# Fitting a minibinder to a MarR family regulator

The surface covered by this binder combines helices with a short, partly acidic loop, and mixes hydrophobic side chains with polar ones and an arginine. It belongs to a MarR family winged helix-turn-helix transcriptional regulator from Thermodesulfobacteriota. All structures and binding effects here are model predictions, so experiments might show something different.

Target sequence: MDGLNIESSLGFLLAKAHQRIYAQFRDLLAPHGITPAQFALLAFLWQEDGRTQTALSEKTEIDRTTLSGLLDRLQKLGLVHRRPDPADRRAWRVCLTAKGRALEKVLTPVALGVRRQVVAALAPGEYEELCRLLAKIRGSNHD

Starting binder, 74 residues: MSLNQRLMAEVRQEMRDTFGLTDDSIQEIIVDAYDGADDEALVARFAAAGGRRARARRPFRTILQRNRLLFSIF

Each candidate was made from, and compared with, the best design so far, called the reference. Mutated residues are always the binder's.

## Candidate 1

Leu69 to Ile left predicted binding about the same. In the binder's fourth helix, leucine had rested against the target's His18, whereas isoleucine found no steady partner. That contact seemed dispensable, and the starting design remained the reference.

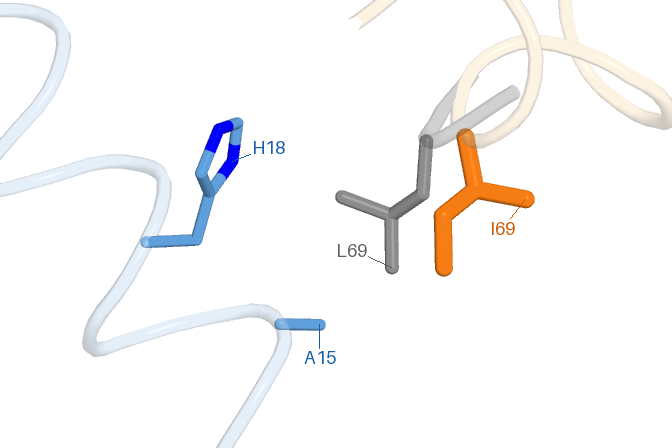
Leu69 to Ile beside target Ala15 and His18, with the old side chain gray, the new one orange and target residues blue. Throughout, dashed lines are the polar contacts of just the one model drawn; a bond that most other predictions lack is treated as absent in the text.

## Candidate 2

Val31 to Ile was predicted to improve binding. This second-helix position already touched the target's Gly69, Leu70 and Arg73. Isoleucine also reached Thr66, to which binder Gln27 gained a hydrogen bond. The extra carbon probably filled the space beside the tiny glycine better. This became the reference.

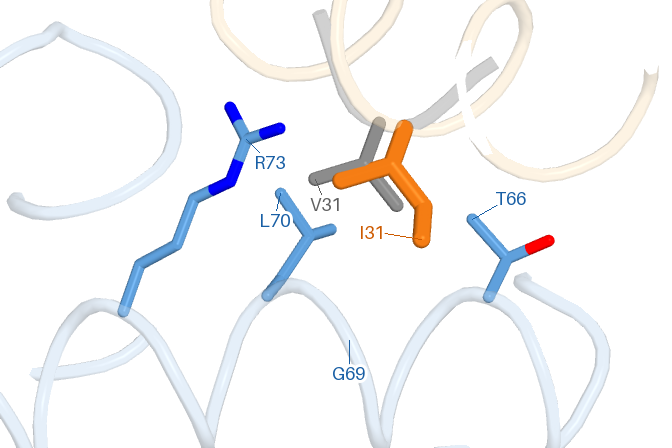
Val31 to Ile with target Thr66, Gly69, Leu70 and Arg73.

## Candidate 3

With Gly36 to Asn, predicted binding was weaker. The loop glycine had only grazed the target's Tyr22, while asparagine leaned against it and formed a hydrogen bond. Binder Gln5 lost touch with target Asp63, but the contacts offered no clear explanation.

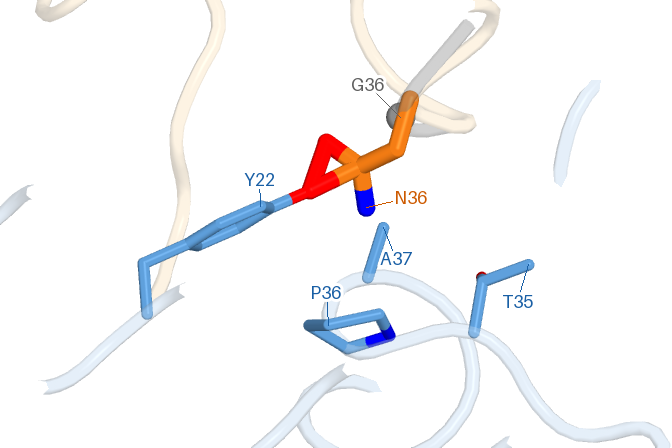
Gly36 to Asn near target Tyr22, Thr35, Pro36 and Ala37.

## Candidate 4

Ser2 to Asn, Gln5 to His and Leu69 to Gln were together predicted to be harmful. Position 2 still just brushed the target's Glu61. In the first helix, His5 added contact with target Ile62 and a hydrogen bond to Asp63's backbone, but Gln69 let go of Ala15 and His18. No single mutation could be blamed.

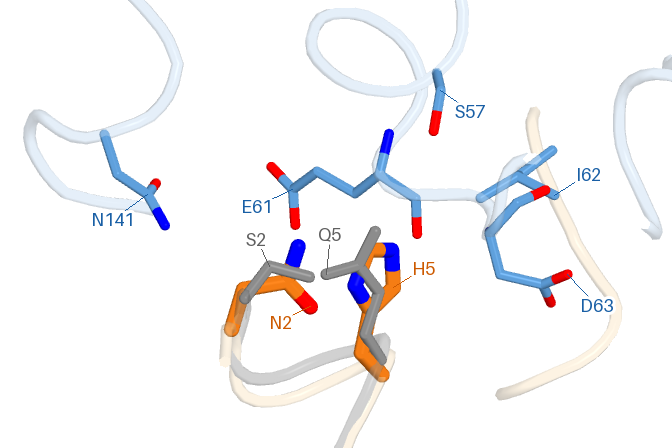
Gln5 to His and Ser2 to Asn near target Glu61, Ile62 and Asp63.

## Candidate 5

Combining Gln27 to Asp, Gly36 to Ser and Phe74 to Tyr was expected to hurt binding. The shorter Asp27 still touched the target's Thr65 but lost the hydrogen bond to Thr66, a possible cost. Ser36 changed little, and the terminal Tyr74 kept phenylalanine's contacts with target His18 and Phe25.

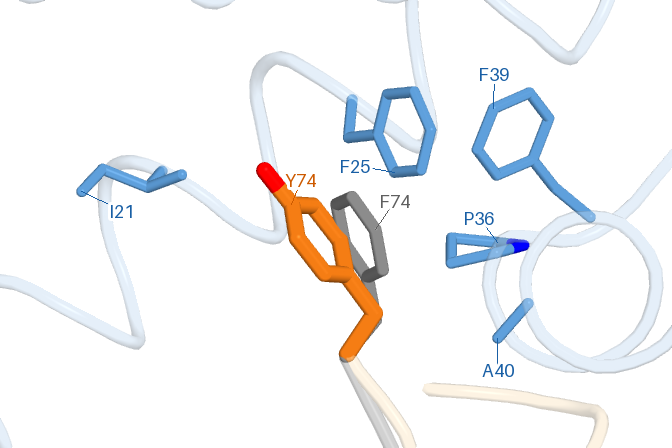
Phe74 to Tyr among target Ile21, Phe25, Pro36, Phe39 and Ala40.

## Candidate 6

A variant carrying Gln27 to Leu, Ile31 to Val and Tyr34 to His was predicted to bind more weakly. Leucine's side chain could not hydrogen-bond to the target's Thr66, and binder Arg12 lost its bond there too. Val31 and His34 kept their predecessors' partners, though smaller side chains may have covered them less fully.

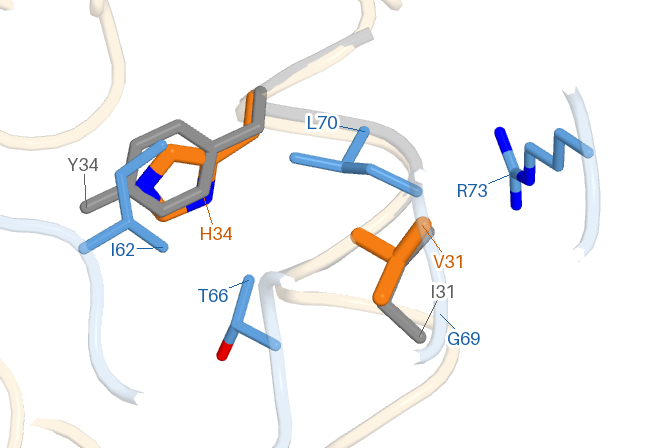
Ile31 to Val and Tyr34 to His against target Ile62, Thr66, Gly69, Leu70 and Arg73.

## Candidate 7

Predicted binding was much weaker after Gln5 to Leu, Ile31 to Gln and Tyr34 to Leu. Leu5 extended its contacts from the target's Asp63 to Glu61 and Ile62. However, polar Gln31 lost target Leu70 and Arg73, and Leu34 lost Thr66. Poorer packing along the second helix plausibly outweighed any gain.

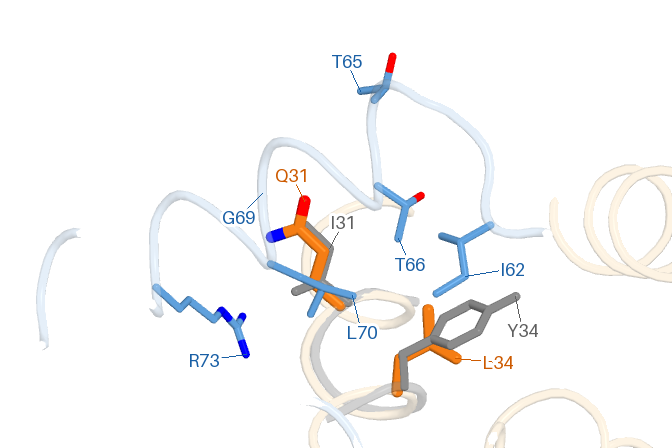
Ile31 to Gln and Tyr34 to Leu near target Ile62, Thr66, Leu70 and Arg73.

## Candidate 8

Ser2 to Gly, Leu69 to Phe and Ser72 to Met were jointly predicted to impair binding severely. Neither Gly2 nor Phe69 held a steady contact, and Met72 replaced serine's hydrogen bond to the target's His18 with simple packing. These modest changes did not readily explain so large a drop.

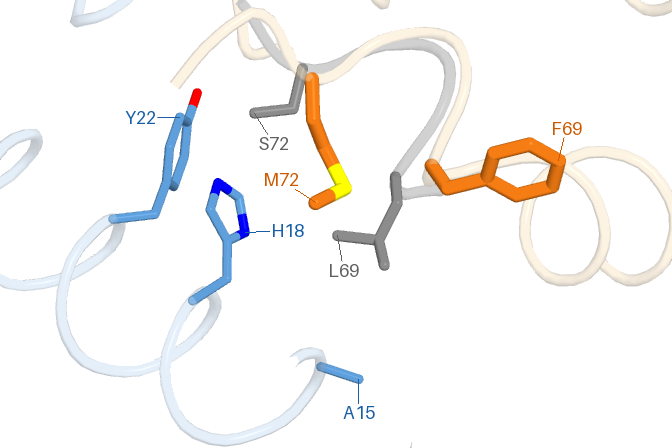
Ser72 to Met and Leu69 to Phe beside target Ala15, His18 and Tyr22.

## Candidate 9

Asp35 to Asn was predicted to be harmful. In the second helix, aspartate had hydrogen-bonded to the target's Thr35 and Gln38, touched Leu70 and formed a salt bridge with Arg73. Asparagine retained only the Thr35 bond. Since the two are nearly the same shape, the negative charge probably mattered, and a new bridge from binder Glu28 to Arg73 did not compensate.

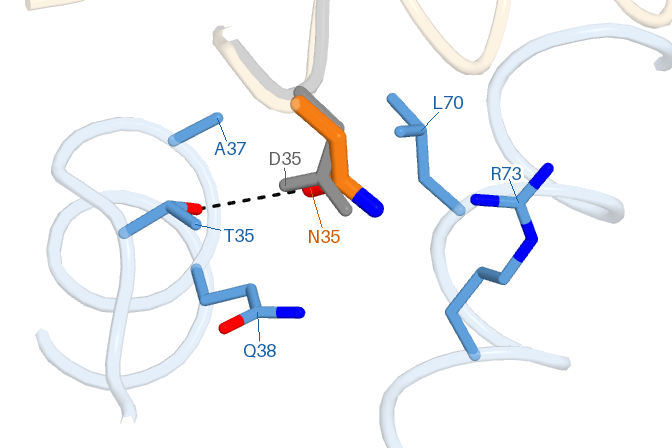
Asp35 to Asn with target Thr35, Gln38, Leu70 and Arg73.

## Candidate 10

Together, Ile30 to Tyr, Gly36 to Glu and Ile73 to Trp made predicted binding far weaker. Ile73 had nestled against the target's Ala37, Ala40 and Ile62, while the other two positions made only glancing contact. Three larger side chains may have crowded the interface, but the variant could not be placed reliably enough to tell.

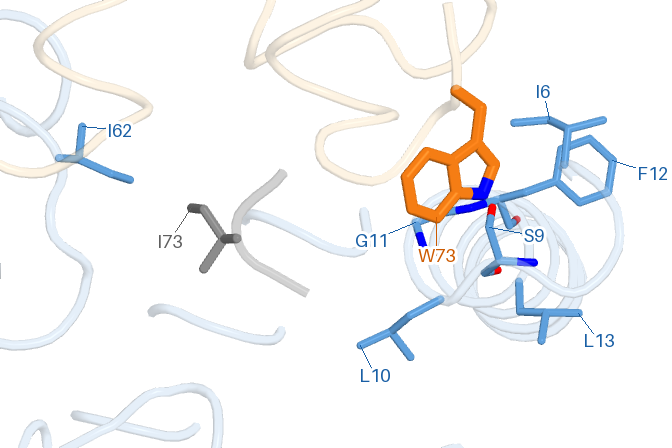
Ile73 to Trp, laid onto the reference pose, near target Leu10, Phe12, Leu13 and Ile62.

## Candidate 11

The design with Asn4 to Gln, Gln5 to Ile and Pro59 to Ala was predicted to bind more tightly. Gln4 still touched the target's Glu61 but gave up a hydrogen bond. Ile5 spread across target Glu61, Ile62 and Asp63, where glutamine had met only Asp63. Elsewhere, binder Ser72 and Phe74 lost their hydrogen bonds to target His18, and Ser72 settled against Tyr22.

Hydrophobic cover for the target's loop may have helped. So might Ala59, which had no steady target contact but suits a helix better than proline. The credit could not be divided, and all three mutations entered the new reference.

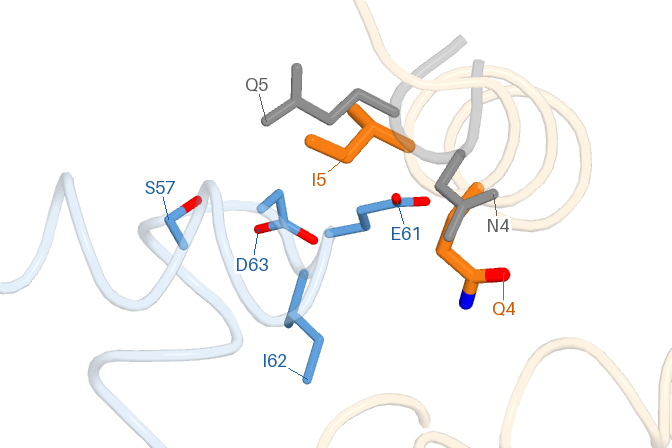
Gln5 to Ile and Asn4 to Gln along target Glu61, Ile62 and Asp63.

## Candidate 12

Gln27 to Ser was expected to hurt binding. Glutamine had lain against the target's Thr65 and hydrogen-bonded to Thr66, whereas serine only skimmed Thr65. Together with the earlier aspartate and leucine, this suggested that the position needs both reach and a polar tip.

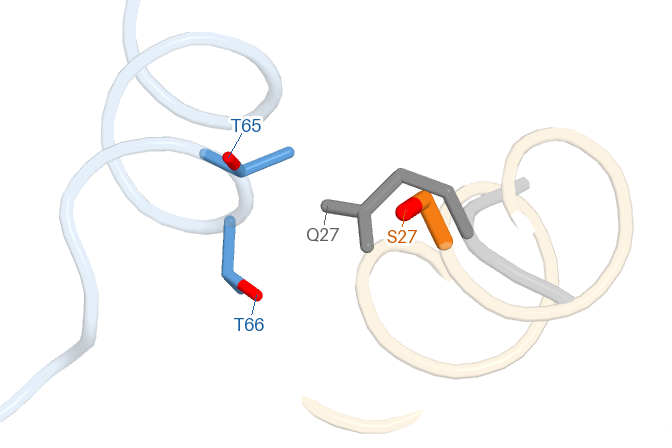
Gln27 to Ser beside target Thr65 and Thr66.

## Candidate 13

Predicted binding weakened with Ile30 to Val, Ile31 to Val and Ile73 to Pro. Val30 sat more firmly on the target's Thr66, Val31 traded Thr66 for Leu70, and Pro73 lost Ile62. Binder Asp35 also parted from target Gln38. Undoing the favorable change at position 31 probably contributed.

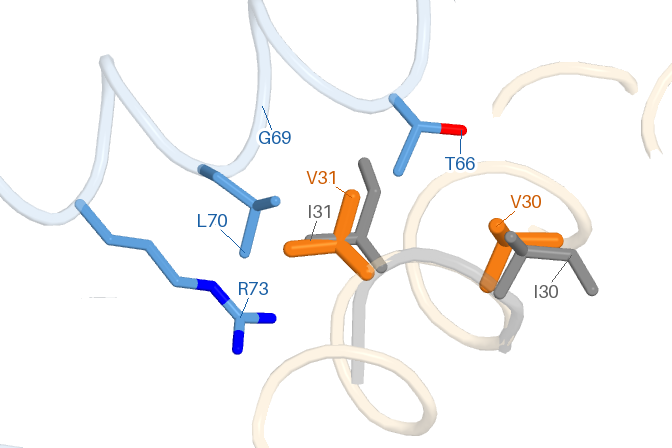
Ile31 to Val and Ile30 to Val near target Thr66, Gly69, Leu70 and Arg73.

## Candidate 14

Tyr34 to Val was predicted to impair binding. The ring had spanned the target's Ile62, Thr66 and Leu70, but valine reached only Leu70. The binder's N-terminal end also lost touch with target Glu61. This largely hydrophobic patch appeared to need a broad side chain.

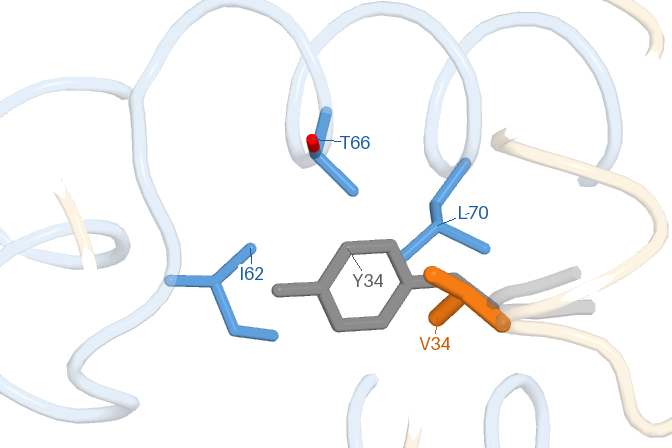
Tyr34 to Val against target Ile62, Thr66 and Leu70.

## Candidate 15

Asp35 to Phe was predicted to be very harmful. No dependable binding pose emerged, so new contacts could not be assessed. A bulky, nonpolar ring cannot replace aspartate's bonds to the target's Thr35, Gln38 and Arg73, and may not have fitted between them.

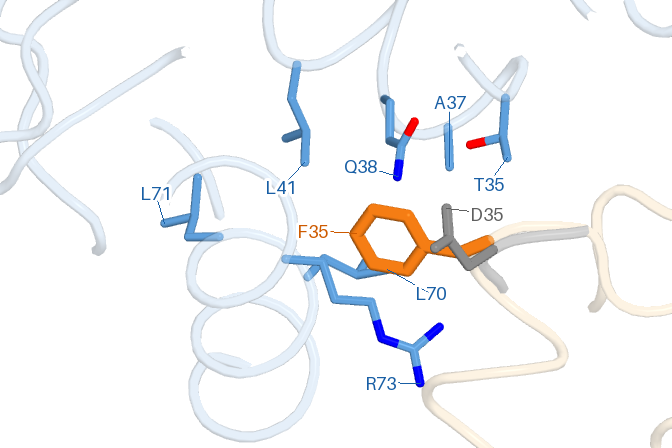
Asp35 to Phe, laid onto the reference pose, among target Thr35, Gln38, Leu70 and Arg73.

## Candidate 16

Ile30 to Glu gave much weaker predicted binding. Isoleucine had only grazed the target's Thr66. Glutamate hydrogen-bonded to it but brought a negative charge close to target Asp63, while binder Arg12 and Gln27 both lost their Thr66 bonds. Repulsion and the displaced bonds likely cost more than the new one returned.

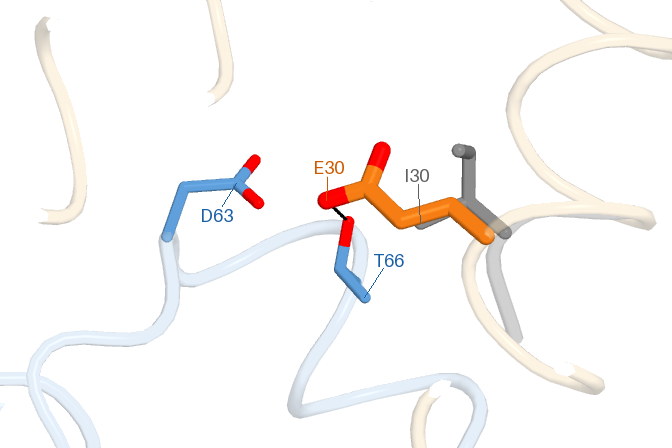
Ile30 to Glu beside target Asp63 and Thr66.

## Candidate 17

With Asp32 to Tyr, Asp35 to Ser and Leu69 to His, the design was predicted to bind far more weakly. Both aspartates had formed salt bridges with the target's Arg73. Tyr32 hardly reached it, and Ser35 hydrogen-bonded to it but lost target Thr35 and Gln38. His69 had no steady partner. Losing both charges seemed the likeliest cause, though the mutations were not separated.

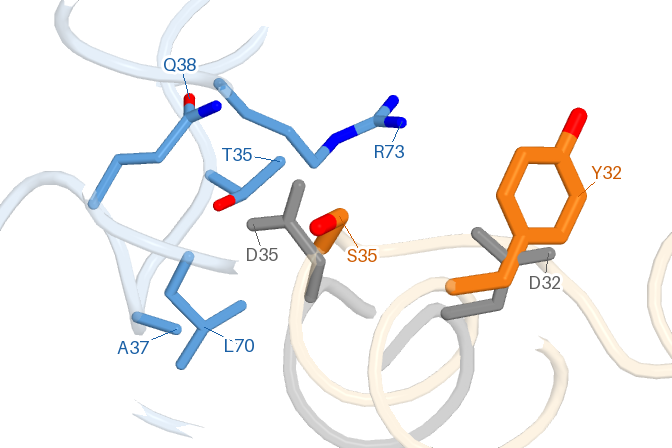
Asp35 to Ser and Asp32 to Tyr near target Thr35, Gln38 and Arg73.

## The final design

Candidate 11 was the best overall, with a confidently modelled interface and much stronger predicted binding than the start. It carried Asn4 to Gln, Gln5 to Ile, Val31 to Ile and Pro59 to Ala.

Final sequence: MSLQIRLMAEVRQEMRDTFGLTDDSIQEIIIDAYDGADDEALVARFAAAGGRRARARRAFRTILQRNRLLFSIF

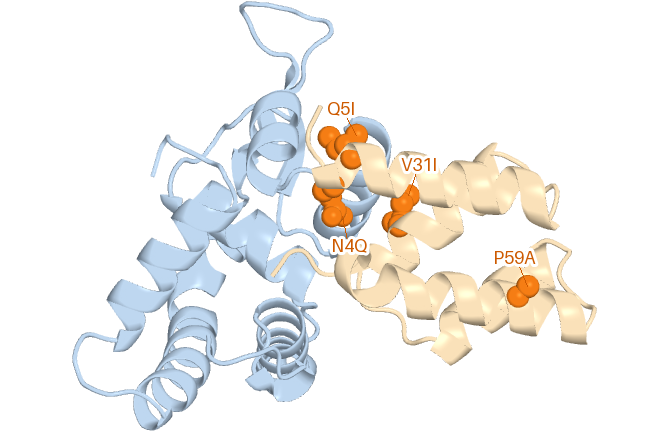
The final complex, with the target pale blue, the binder pale orange and side chains that differ from the start as orange spheres.

## What this target wants

The predictions favor an interface built on the binder's second helix. Ile31 and the broad ring of Tyr34 cover the target surface from Ile62 to Arg73. Long, polar Gln27 reaches target Thr66, and Asp35 ties together target Thr35, Gln38 and Arg73.

Support comes from binder Asp32 pairing with target Arg73, Arg12 pairing with target Asp63, and Phe74 resting among target Ile21, Tyr22, Phe25 and Pro36, though none was tested alone. Hydrophobic Ile5 on the target's loop looks useful, but was favored only as part of a group. Position 69 tolerates isoleucine as well as leucine.

The predictions argue against smaller side chains at binder positions 27, 31 and 34, removing the charge at 35, asparagine at 36, and an acid at 30, close to the target's Asp63. Around this site, they favor preserving the existing packing and charge pairs over adding a hydrogen bond at their expense.